Biochemist: The target is a bacterial DUF6484 domain-containing protein, and the binder is a 63-residue minibinder. Before any substitution, how does the starting design sit?
Target sequence: MKKSVTENNSAHFGQGEAVERIEGVRVGKVAHVDKNGRVFVDYAGNMQGRVAARLTSSLKLQALRRAASDGQDVLLVFENNDPLRPVIIDTLSSLTDEIMQAGDIDLQVDEPEDVTVDGRRITFDAKEQIVLRCGKASITLTRAGKVLIRGAYLLNRSSGVNRIKGGSVQIN
Starting binder sequence: MRIRAKMDLEEFVYILILLLRNADRIKRNPNLRRLFRAMKRVFKRAARRGGPEIYEVEFELDD

Structure prediction before any mutation:
């Protein structure tokens, strides 16, 4: 009973249509909740049909019934990496909620905590180039060390010192 | 239950962005918070040292 897989070097389940192990986190949906309270989910790449999922202790069944009727996504992990044993971590905001909140998202969503060092920092590191672009405005960082800032309007404002240093400064 | 998840960069960033967009749920759900903290720790390490091809995240799931 403790072993759900007879053996394996995964390579040898024999034939064919064996369901691959799932080692990551997946986004799925609640397909339905039956009258006995069993929650069935589906997720991208699921070839076995709707799969019964376990709920974590922080989830209430009624939240999952609402998720099914509202089409909310759920965040899934898989017990023993078994695609037939999904566990629901939580529901996620619907696409409609995301659209309505798109203009309000900022880095202040995480309130200050007792440990705040990294809660508000996002780092991007690329081998060749990073580009932030919105229409005519862009910020580009290159491997060679260039920082290019372009836009129809540029405001550089500091409540303290605004310092410009270089071997030379060229204006117009 | 102890969860070990492996994700490539694209999957890792996608999930991290989803969690950021669901910050209120992170505050109320300890399991989601543990996943988020584990992912932040892995992301921070990668930012300092260069990212791996496969991101491994480990956290406790209280089921």
């Amino acid at each position: 009973m403790k072993k759900s897989v007879t053996e394996n070097n995964s390579a040898h389940f024999g034939q064919g249509e064996a369901v691959e192990r799932i080692e990551g986190v997946r986004v799925g949906k609640v397909a339905h909740v039956d009258k006995n309270g069993r929650v069935f989910v589906d997720y991208a790449g699921n070839m076995q049909g709707r799969v019964a999922a376990r709920l974590t202790s922080s989830l209430k069944l009624q939240a999952l019934r609402r998720a099914a009727s509202d089409g909310q996504d759920v965040l899934l992990v898989f017990e023993n990496n078994d695609p037939l044993r999904p566990v629901i971590i939580d529901t996620l905001s619907s696409l409609t909620d995301e659209i309505m909140q798109a203009g309000d998202i900022d880095l202040q969503v995480d309130e200050p905590e007792d440990v705040t060092v990294d809660g508000r920092r996002i780092t991007f590191d690329a081998k060749e180039q990073i580009v932030l672009r919105c229409g005519k405005a862009s910020i580009t960082l290159t491997r060679a060390g260039k920082v290019l800032i372009r836009g129809a309007y540029l405001l550089n404002r500091s409540s303290g010192v605004n310092r410009i240093k270089g071997g030379s400064v060229q204006i117009n | 239950m102890r969860i070990r998840a492996k994700m490539d960069l694209e999957e890792f960033v996608y999930i991290l962005i989803l969690l950021l967009r669901n910050a209120d749920r992170i505050k109320r759900n300890p399991n989601l918070r543990r996943l988020f903290r584990a992912m932040k720790r892995v992301f921070k390490r990668a930012a300092r040292r260069g990212g791996p091809e496969i991101y491994e995240v480990e956290f406790e799931l209280d089921d």

Structural biologist: Everything here, poses and binding outcomes alike, is computed; nothing has been measured. The binder runs strand, helix, helix, strand. On its first strand, Met1 packs on the target's Glu79, Ile3 on Val77, and Lys6 pairs with Glu23 through both backbone and charge. On the first helix, Ile15 packs on the target's Val25, while Asn22 and Arg25 reach Leu92 and its neighbors. Asn29, in the loop between the helices, hydrogen-bonds to the target's Ser58, Ile89 and Asp90. Leu32 covers Ile89, and at the far end Leu61 packs on Thr56 and Val87 while Asp63 pairs with Arg54.

Biochemist: Take the first helix. What does L9E do?

Structural biologist: It is predicted to be harmless, with binding about the same, so the starting design remains the template. Neither Leu9 nor Glu9 has a steady contact with the target, though the pose shifts. A charge probably costs little where the side chain meets nothing on the target.

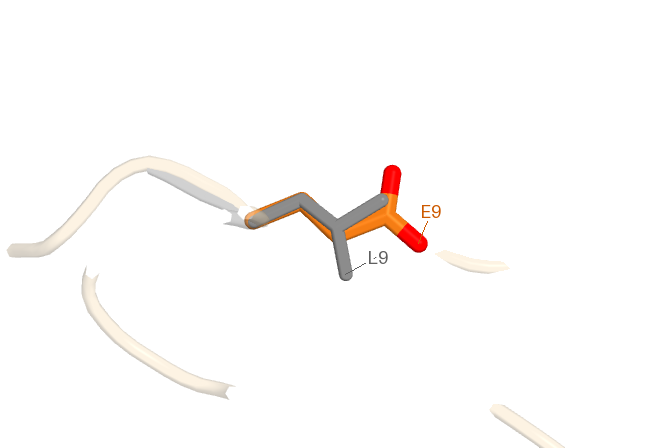
Close-up of L9E, with the old side chain in gray and the new one in orange; no target residue, which would be blue, is close enough to be drawn. The close-ups each come from a single predicted structure, whose polar contacts are dashed; some don't hold up in repeat predictions, and the text doesn't count them.

Biochemist: Further along that helix, what about R21K and R25I together?

Structural biologist: Predicted binding is weaker, and the template stays. In the template, Arg25 hydrogen-bonds to the target's Thr91 and packs on Thr91 and Leu92; Arg21 only brushes Glu98 and Ile105. The variant has no reliable pose, so its new contacts can't be read. Isoleucine cannot make arginine's hydrogen bonds, which may be part of the loss, but the two substitutions aren't separated.

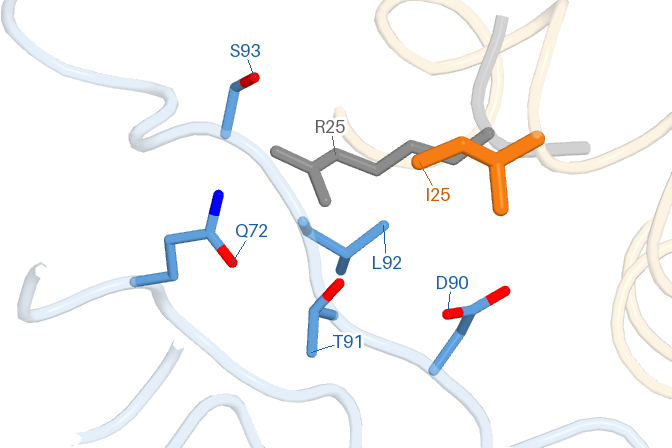
Close-up of R25I with target residues Gln72, Asp90, Thr91, Leu92 and Ser93.

Biochemist: Now A5L on the first strand, with A46S on the second helix.

Structural biologist: This pair is predicted to bind more tightly, and it becomes the new template. Ala5 packs on the target's Gly24; Leu5 covers Gly24 and Val25. Residue 46 has no steady target contact either way. The pose also moves: Glu11 gains a salt bridge with the target's Arg26, while Met7 loses Val25 and Arg25 loses its side-chain bond to Thr91. The larger greasy surface at position 5 is a likely contributor, though A46S came with it.

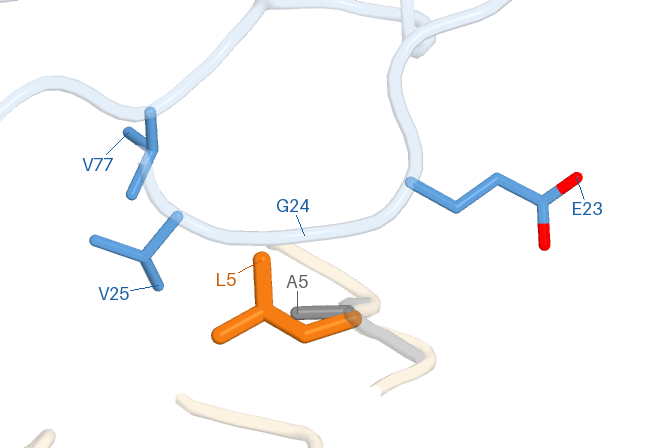
Close-up of A5L with target residues Glu23, Gly24, Val25 and Val77.

Biochemist: At the binder's last residue, D63T gives up a negative charge. How does it fare?

Structural biologist: Predicted binding is stronger, so D63T is carried forward. Asp63 has a salt bridge with the target's Arg54; Thr63 replaces it with a hydrogen bond and still packs there. Next door, Asp62 gains hydrogen bonds to Ser57 through its backbone and side chain. Those added bonds may outweigh the lost charge pair.

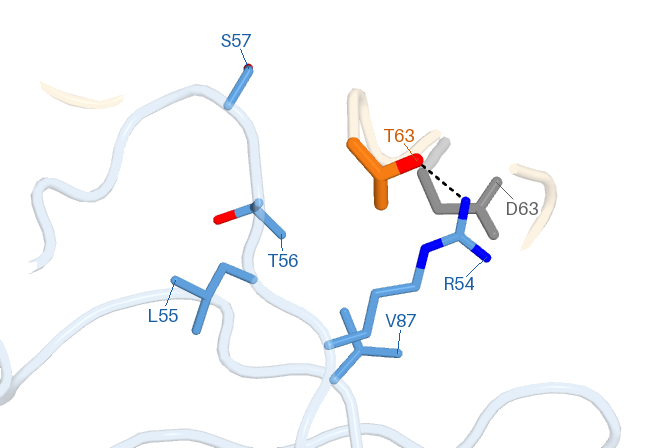
Close-up of D63T with target residues Arg54, Leu55, Thr56, Ser57 and Val87.

Biochemist: Next, L5A puts the alanine back, joined by E11K and Y14F on the first helix.

Structural biologist: The trio is predicted to be harmful, and the template stays. Ala5 keeps Gly24 but loses Val25. Glu11, which had a salt bridge with the target's Arg26, becomes a lysine, placing like charges close together. Phe14 now packs on the target's Ile99, where Tyr14 lightly touched Val27. Lost greasy cover and charge repulsion are both plausible causes, but this round can't apportion the blame.

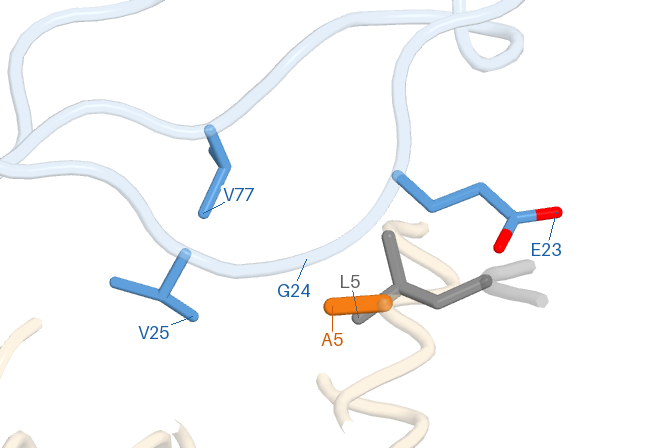
Close-up of L5A with target residues Glu23, Gly24, Val25 and Val77.

Biochemist: What of R4N on the first strand, F43L on the second helix and G51E in the loop after it?

Structural biologist: Predicted binding is weaker; the template is unchanged. Residue 4 lightly touches the target's Glu23 and Asn81 before and after. Position 43 has no steady contact in either version, and Glu51 only grazes Cys134. Losing arginine's positive charge near Glu23 might matter, but the contacts don't really explain the result.

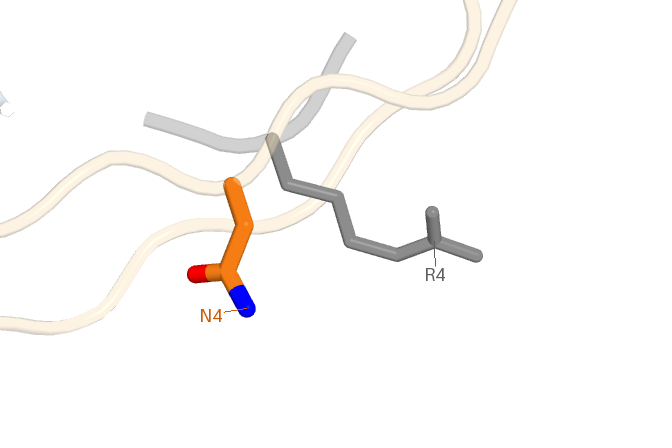
Close-up of R4N; no target residue is close enough to be drawn.

Biochemist: Then R48N on the second helix, E53M in the following loop and D62N near the end of the chain?

Structural biologist: Together they are predicted to make no real difference, so the template stays. Asn62 keeps the backbone hydrogen bonds to the target's Ser57 but loses the side-chain one. Asn48 just reaches Cys134, and residue 53 has no steady contact. The backbone bonds may be what counts at position 62, unless one of the other substitutions offset a loss.

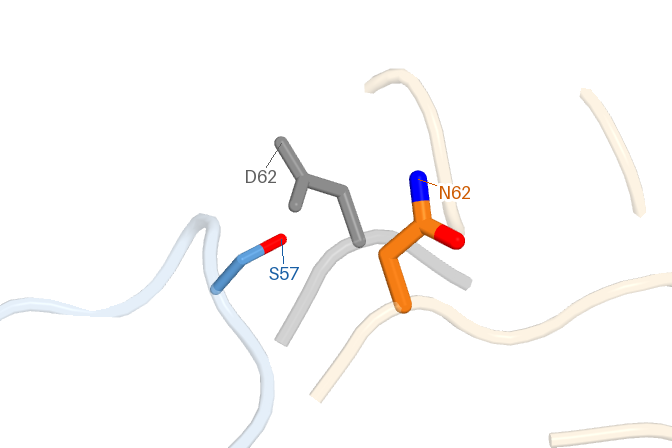
Close-up of D62N with target residue Ser57.

Biochemist: A single substitution on the first helix: L18E?

Structural biologist: It is predicted to bind more weakly, and is not kept. Leu18 packs on the target's Leu92, while Glu18 hardly meets it, and the pose shifts. Since this substitution is alone, the loss belongs to it. A charged side chain is probably a poor partner for a greasy leucine.

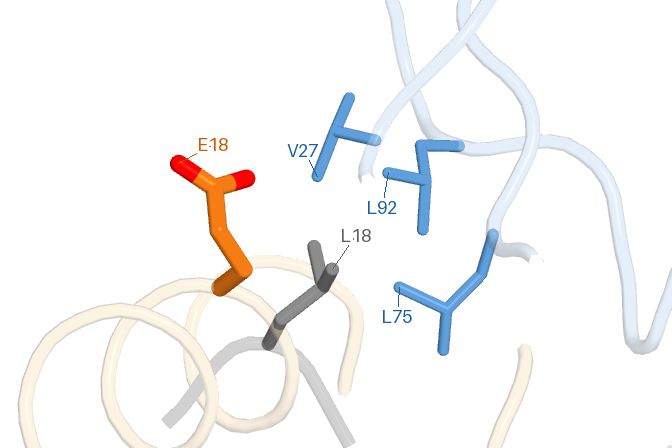
Close-up of L18E with target residues Val27, Leu75 and Leu92.

Biochemist: N29Q lengthens a side chain in the loop between the helices, and L35I reshapes one on the second helix. The result?

Structural biologist: Predicted binding is much weaker, so the template stands. Asn29 hydrogen-bonds to the target's Ser58 and Asp90 and to the backbone of Ile89; Leu35 lightly touches Leu75 and Ile89. The variant gives no trustworthy pose. Glutamine has the same polar group on a longer chain, which may not fit that network, but L35I could share the blame.

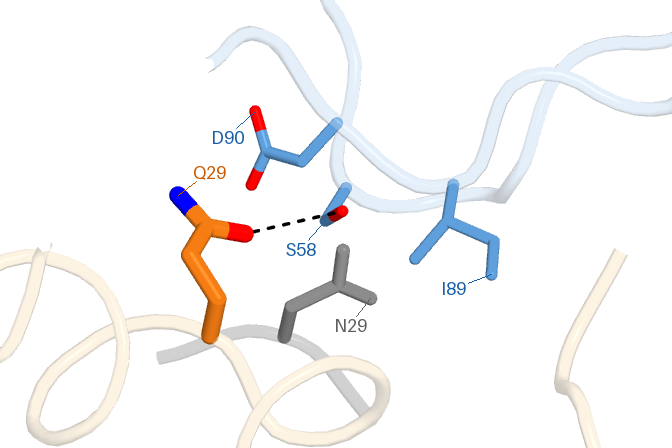
Close-up of N29Q with target residues Ser58, Ile89 and Asp90.

Biochemist: Back to the first strand and the loop after it: L5M with D8S.

Structural biologist: The pair is predicted to be strongly harmful, and the template holds. Met5 still packs on the target's Gly24 and Val25, and residue 8 has no steady contact either way. What disappears is Glu11's hold on Val25 and Arg26 as the pose shifts. That lost polar contact may contribute, but the direct contacts at position 5 don't explain so large a drop.

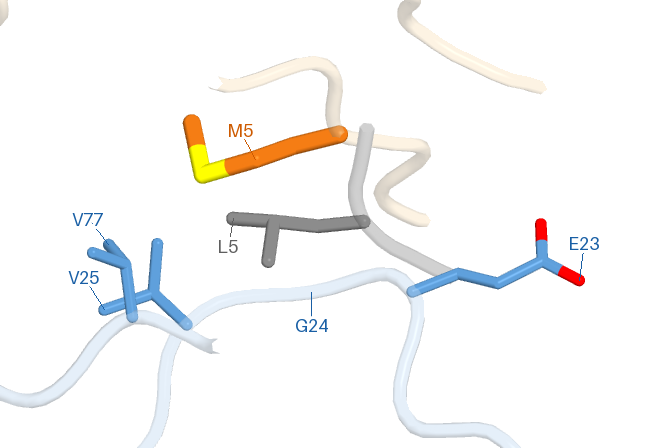
Close-up of L5M with target residues Glu23, Gly24, Val25 and Val77.

Biochemist: And E11L with I17W, both on the first helix?

Structural biologist: This combination is predicted to bind far more weakly; it is dropped. Leu11 only grazes the target's Gly24, Val25 and Arg26, losing Glu11's hydrogen bond and salt bridge. Residue 17 has no steady contact before or after, and Met1 loses Arg54. Leucine can't pair with arginine's charge, which could account for some of the loss, but tryptophan's bulk may also matter.

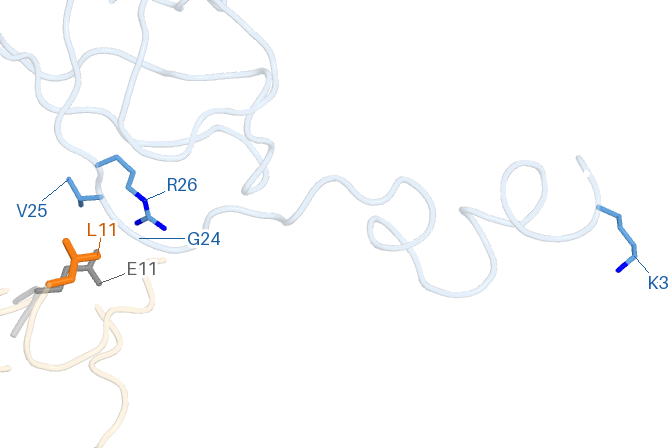
Close-up of E11L with target residues Lys3, Gly24, Val25 and Arg26.

Biochemist: Three aromatic swaps: Y14H and I17Y on the first helix, F59Y on the second strand.

Structural biologist: Predicted binding is much weaker, and the template remains. His14 loses Tyr14's light touch on the target's Val27. Tyr17 makes no steady contact, and residue 59 still just touches Val77 and Ile89. Asn31 even gains contacts with Thr56 and Ser58, so the contact changes don't account for the size of the loss.

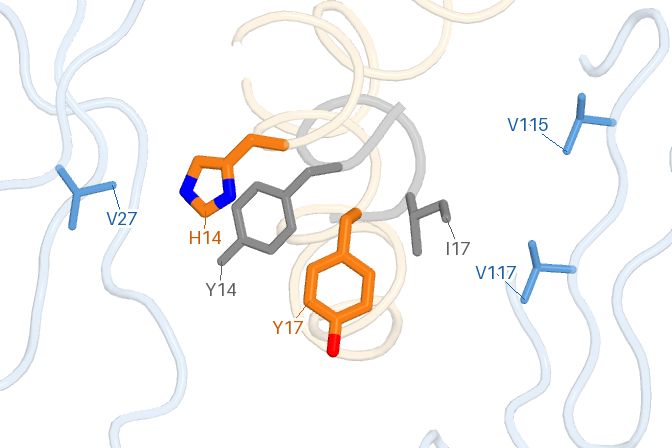
Close-up of Y14H and I17Y with target residues Val27, Val115 and Val117.

Biochemist: M1N at the start of the chain, Y14L on the first helix, and G50L in the loop after the second helix?

Structural biologist: They are predicted to be very harmful together, so the template is kept. Met1 packs on the target's Arg54, Glu79 and Val87, Tyr14 lightly touches Val27, and Gly50 has no steady contact. No dependable pose emerges for the variant. Asparagine is smaller and more polar than methionine, so lost packing is one possible cause among three substitutions.

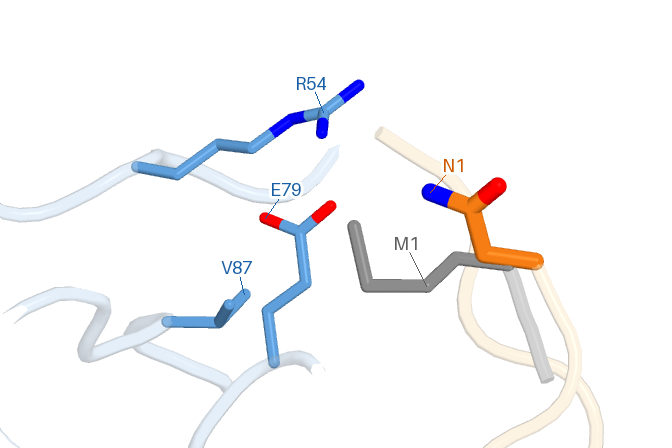
Close-up of M1N, laid onto the earlier design's pose, with target residues Arg54, Glu79 and Val87.

Biochemist: Next comes A47L on the second helix, plus T63N at the end of the chain.

Structural biologist: Predicted binding is weaker, and neither is carried forward. Asn63 keeps a hydrogen bond to the target's Arg54 and takes over the backbone bonds to Ser57, but Asp62 loses all of its own. Residue 47 has no steady contact in either version. The displaced end of the chain may be the cost, though A47L needs testing alone.

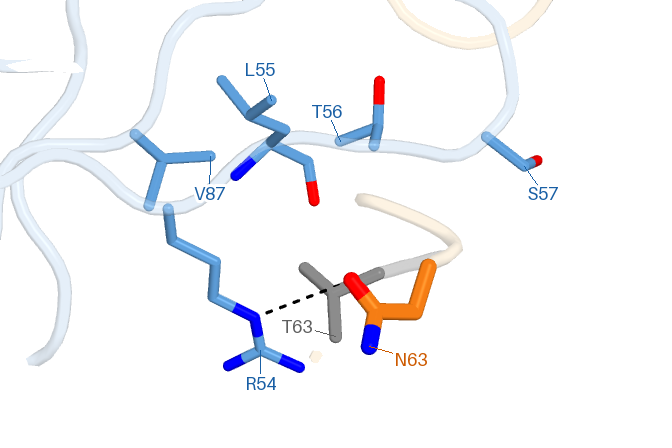
Close-up of T63N with target residues Arg54, Leu55, Thr56, Ser57 and Val87.

Biochemist: So what does A47L do by itself?

Structural biologist: On its own it is predicted to be harmless, about level with the template, which stays. Residue 47 again has no steady target contact, although the pose shifts. That turns suspicion for the previous loss toward T63N, unless the two only hurt in combination.

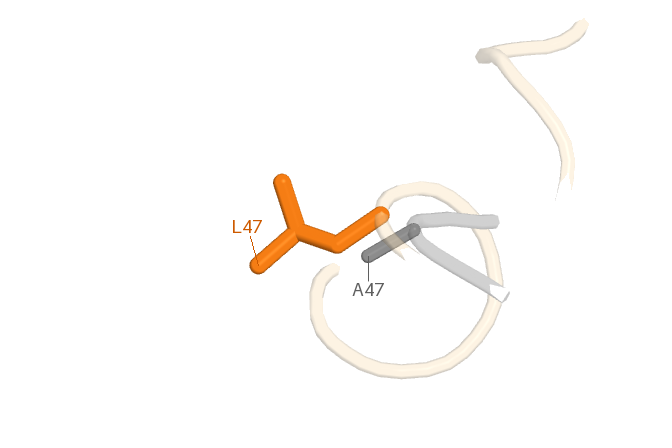
Close-up of A47L; no target residue is close enough to be drawn.

Biochemist: Now D8S again, this time with F43S and K44R on the second helix.

Structural biologist: The trio is predicted to bind more tightly and becomes the new template. None of the three positions has a steady target contact before or after. The pose shifts, Phe36 comes to pack on the target's Val109, and Glu11 loses its bond to the Val25 backbone. The new greasy contact may help, but the credit can't be divided. D8S is at least tolerated here, which makes L5M the likelier culprit in their earlier pairing.

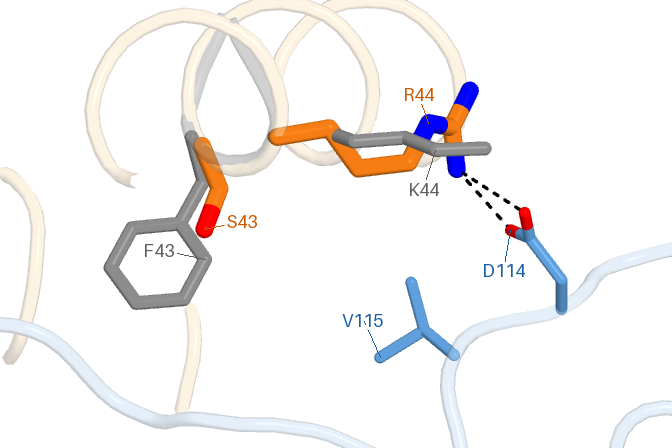
Close-up of K44R and F43S with target residues Asp114 and Val115.

Biochemist: R44D then reverses that charge, and E53Y adds an aromatic in the loop. What follows?

Structural biologist: Predicted binding is essentially unchanged, so the template stays. Neither position has a steady target contact in either version. Elsewhere, Phe36 loses Val109 while Phe59 and Leu61 gain Ile89. Those changes may roughly cancel.

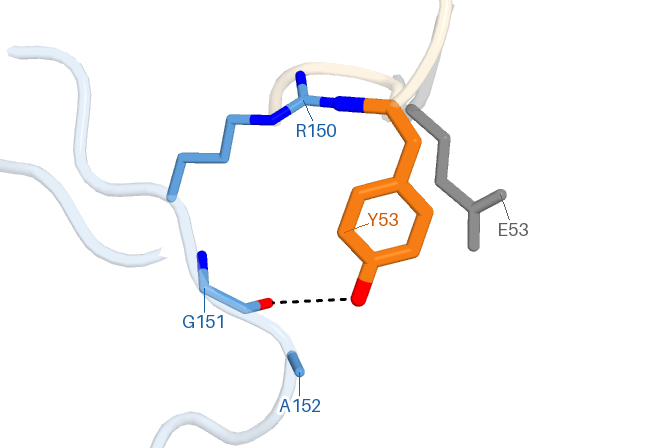
Close-up of E53Y with target residues Arg150, Gly151 and Ala152.

Biochemist: Finally for the helices: L18V on the first, L32F and K40Q on the second.

Structural biologist: Predicted binding is stronger, and all three are kept. Val18 packs on the target's Val27 as well as Leu92, and Phe32 reaches Leu75 as well as Ile89. Gln40 gives up Lys40's salt bridge with Glu113, and Arg25 loses its packing on Thr91 and Leu92. Broader greasy contact probably outweighs those losses, though the three substitutions aren't separated.

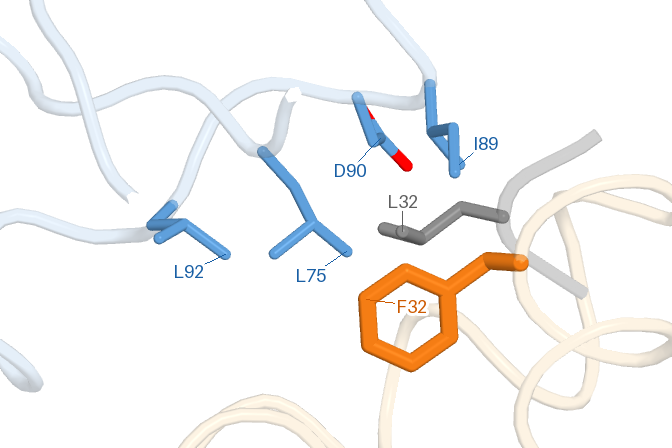
Close-up of L32F with target residues Leu75, Ile89, Asp90 and Leu92.

Biochemist: Which design is best overall, then?

Structural biologist: This last one, predicted to bind far more tightly than the start. It carries A5L, D8S, L18V, L32F, K40Q, F43S, K44R, A46S and D63T.
Final binder sequence: MRIRLKMSLEEFVYILIVLLRNADRIKRNPNFRRLFRAMQRVSRRSARRGGPEIYEVEFELDT

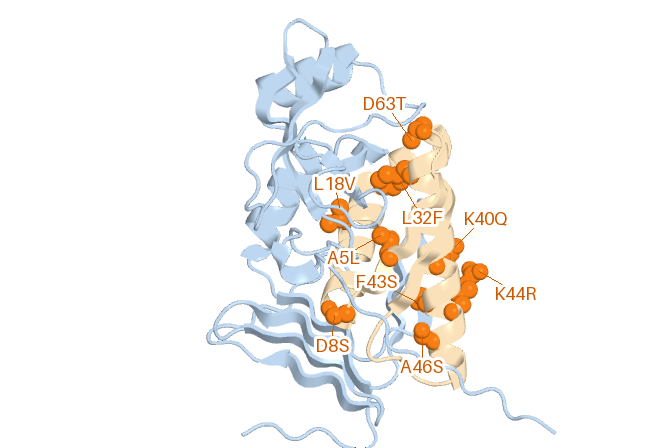
The whole final complex, with the target in pale blue, the binder in pale orange, and the side chains that differ from the start as orange spheres.

Biochemist: What does this target want from a binder?

Structural biologist: The predictions favor greasy side chains along its strands. Leucine at binder position 5 covers the target's Gly24 and Val25; alanine and methionine there both appear in weaker combinations. Position 18 wants a greasy residue against Val27 and Leu92, and the lone L18E shows that glutamate is a poor choice. Phenylalanine at 32 suits Leu75 and Ile89, while Met1, Ile3, Ile15 and Leu61 supply further packing. Tyr14 and Ile17 are best left alone, since every combination that changed either one lost ground, though never in isolation.

Biochemist: And the polar positions?

Structural biologist: Keep Asn29 for the target's Ser58, Ile89 and Asp90, and Asn22 and Arg25 for the edge around Thr91 and Ser93. At the chain's end, threonine at 63 suits Arg54 better than aspartate, and probably better than asparagine, while residue 62 holds Ser57 mainly through its backbone. Avoid lysine or leucine at 11, near Arg26, although Glu11 has no listed contact in the final model, so its salt bridge may be dispensable. Arg44 does pair with Asp114 there, yet R44D was neutral earlier, so that charge looks optional. Positions 9 and 47, which don't steadily touch the target, tolerate change.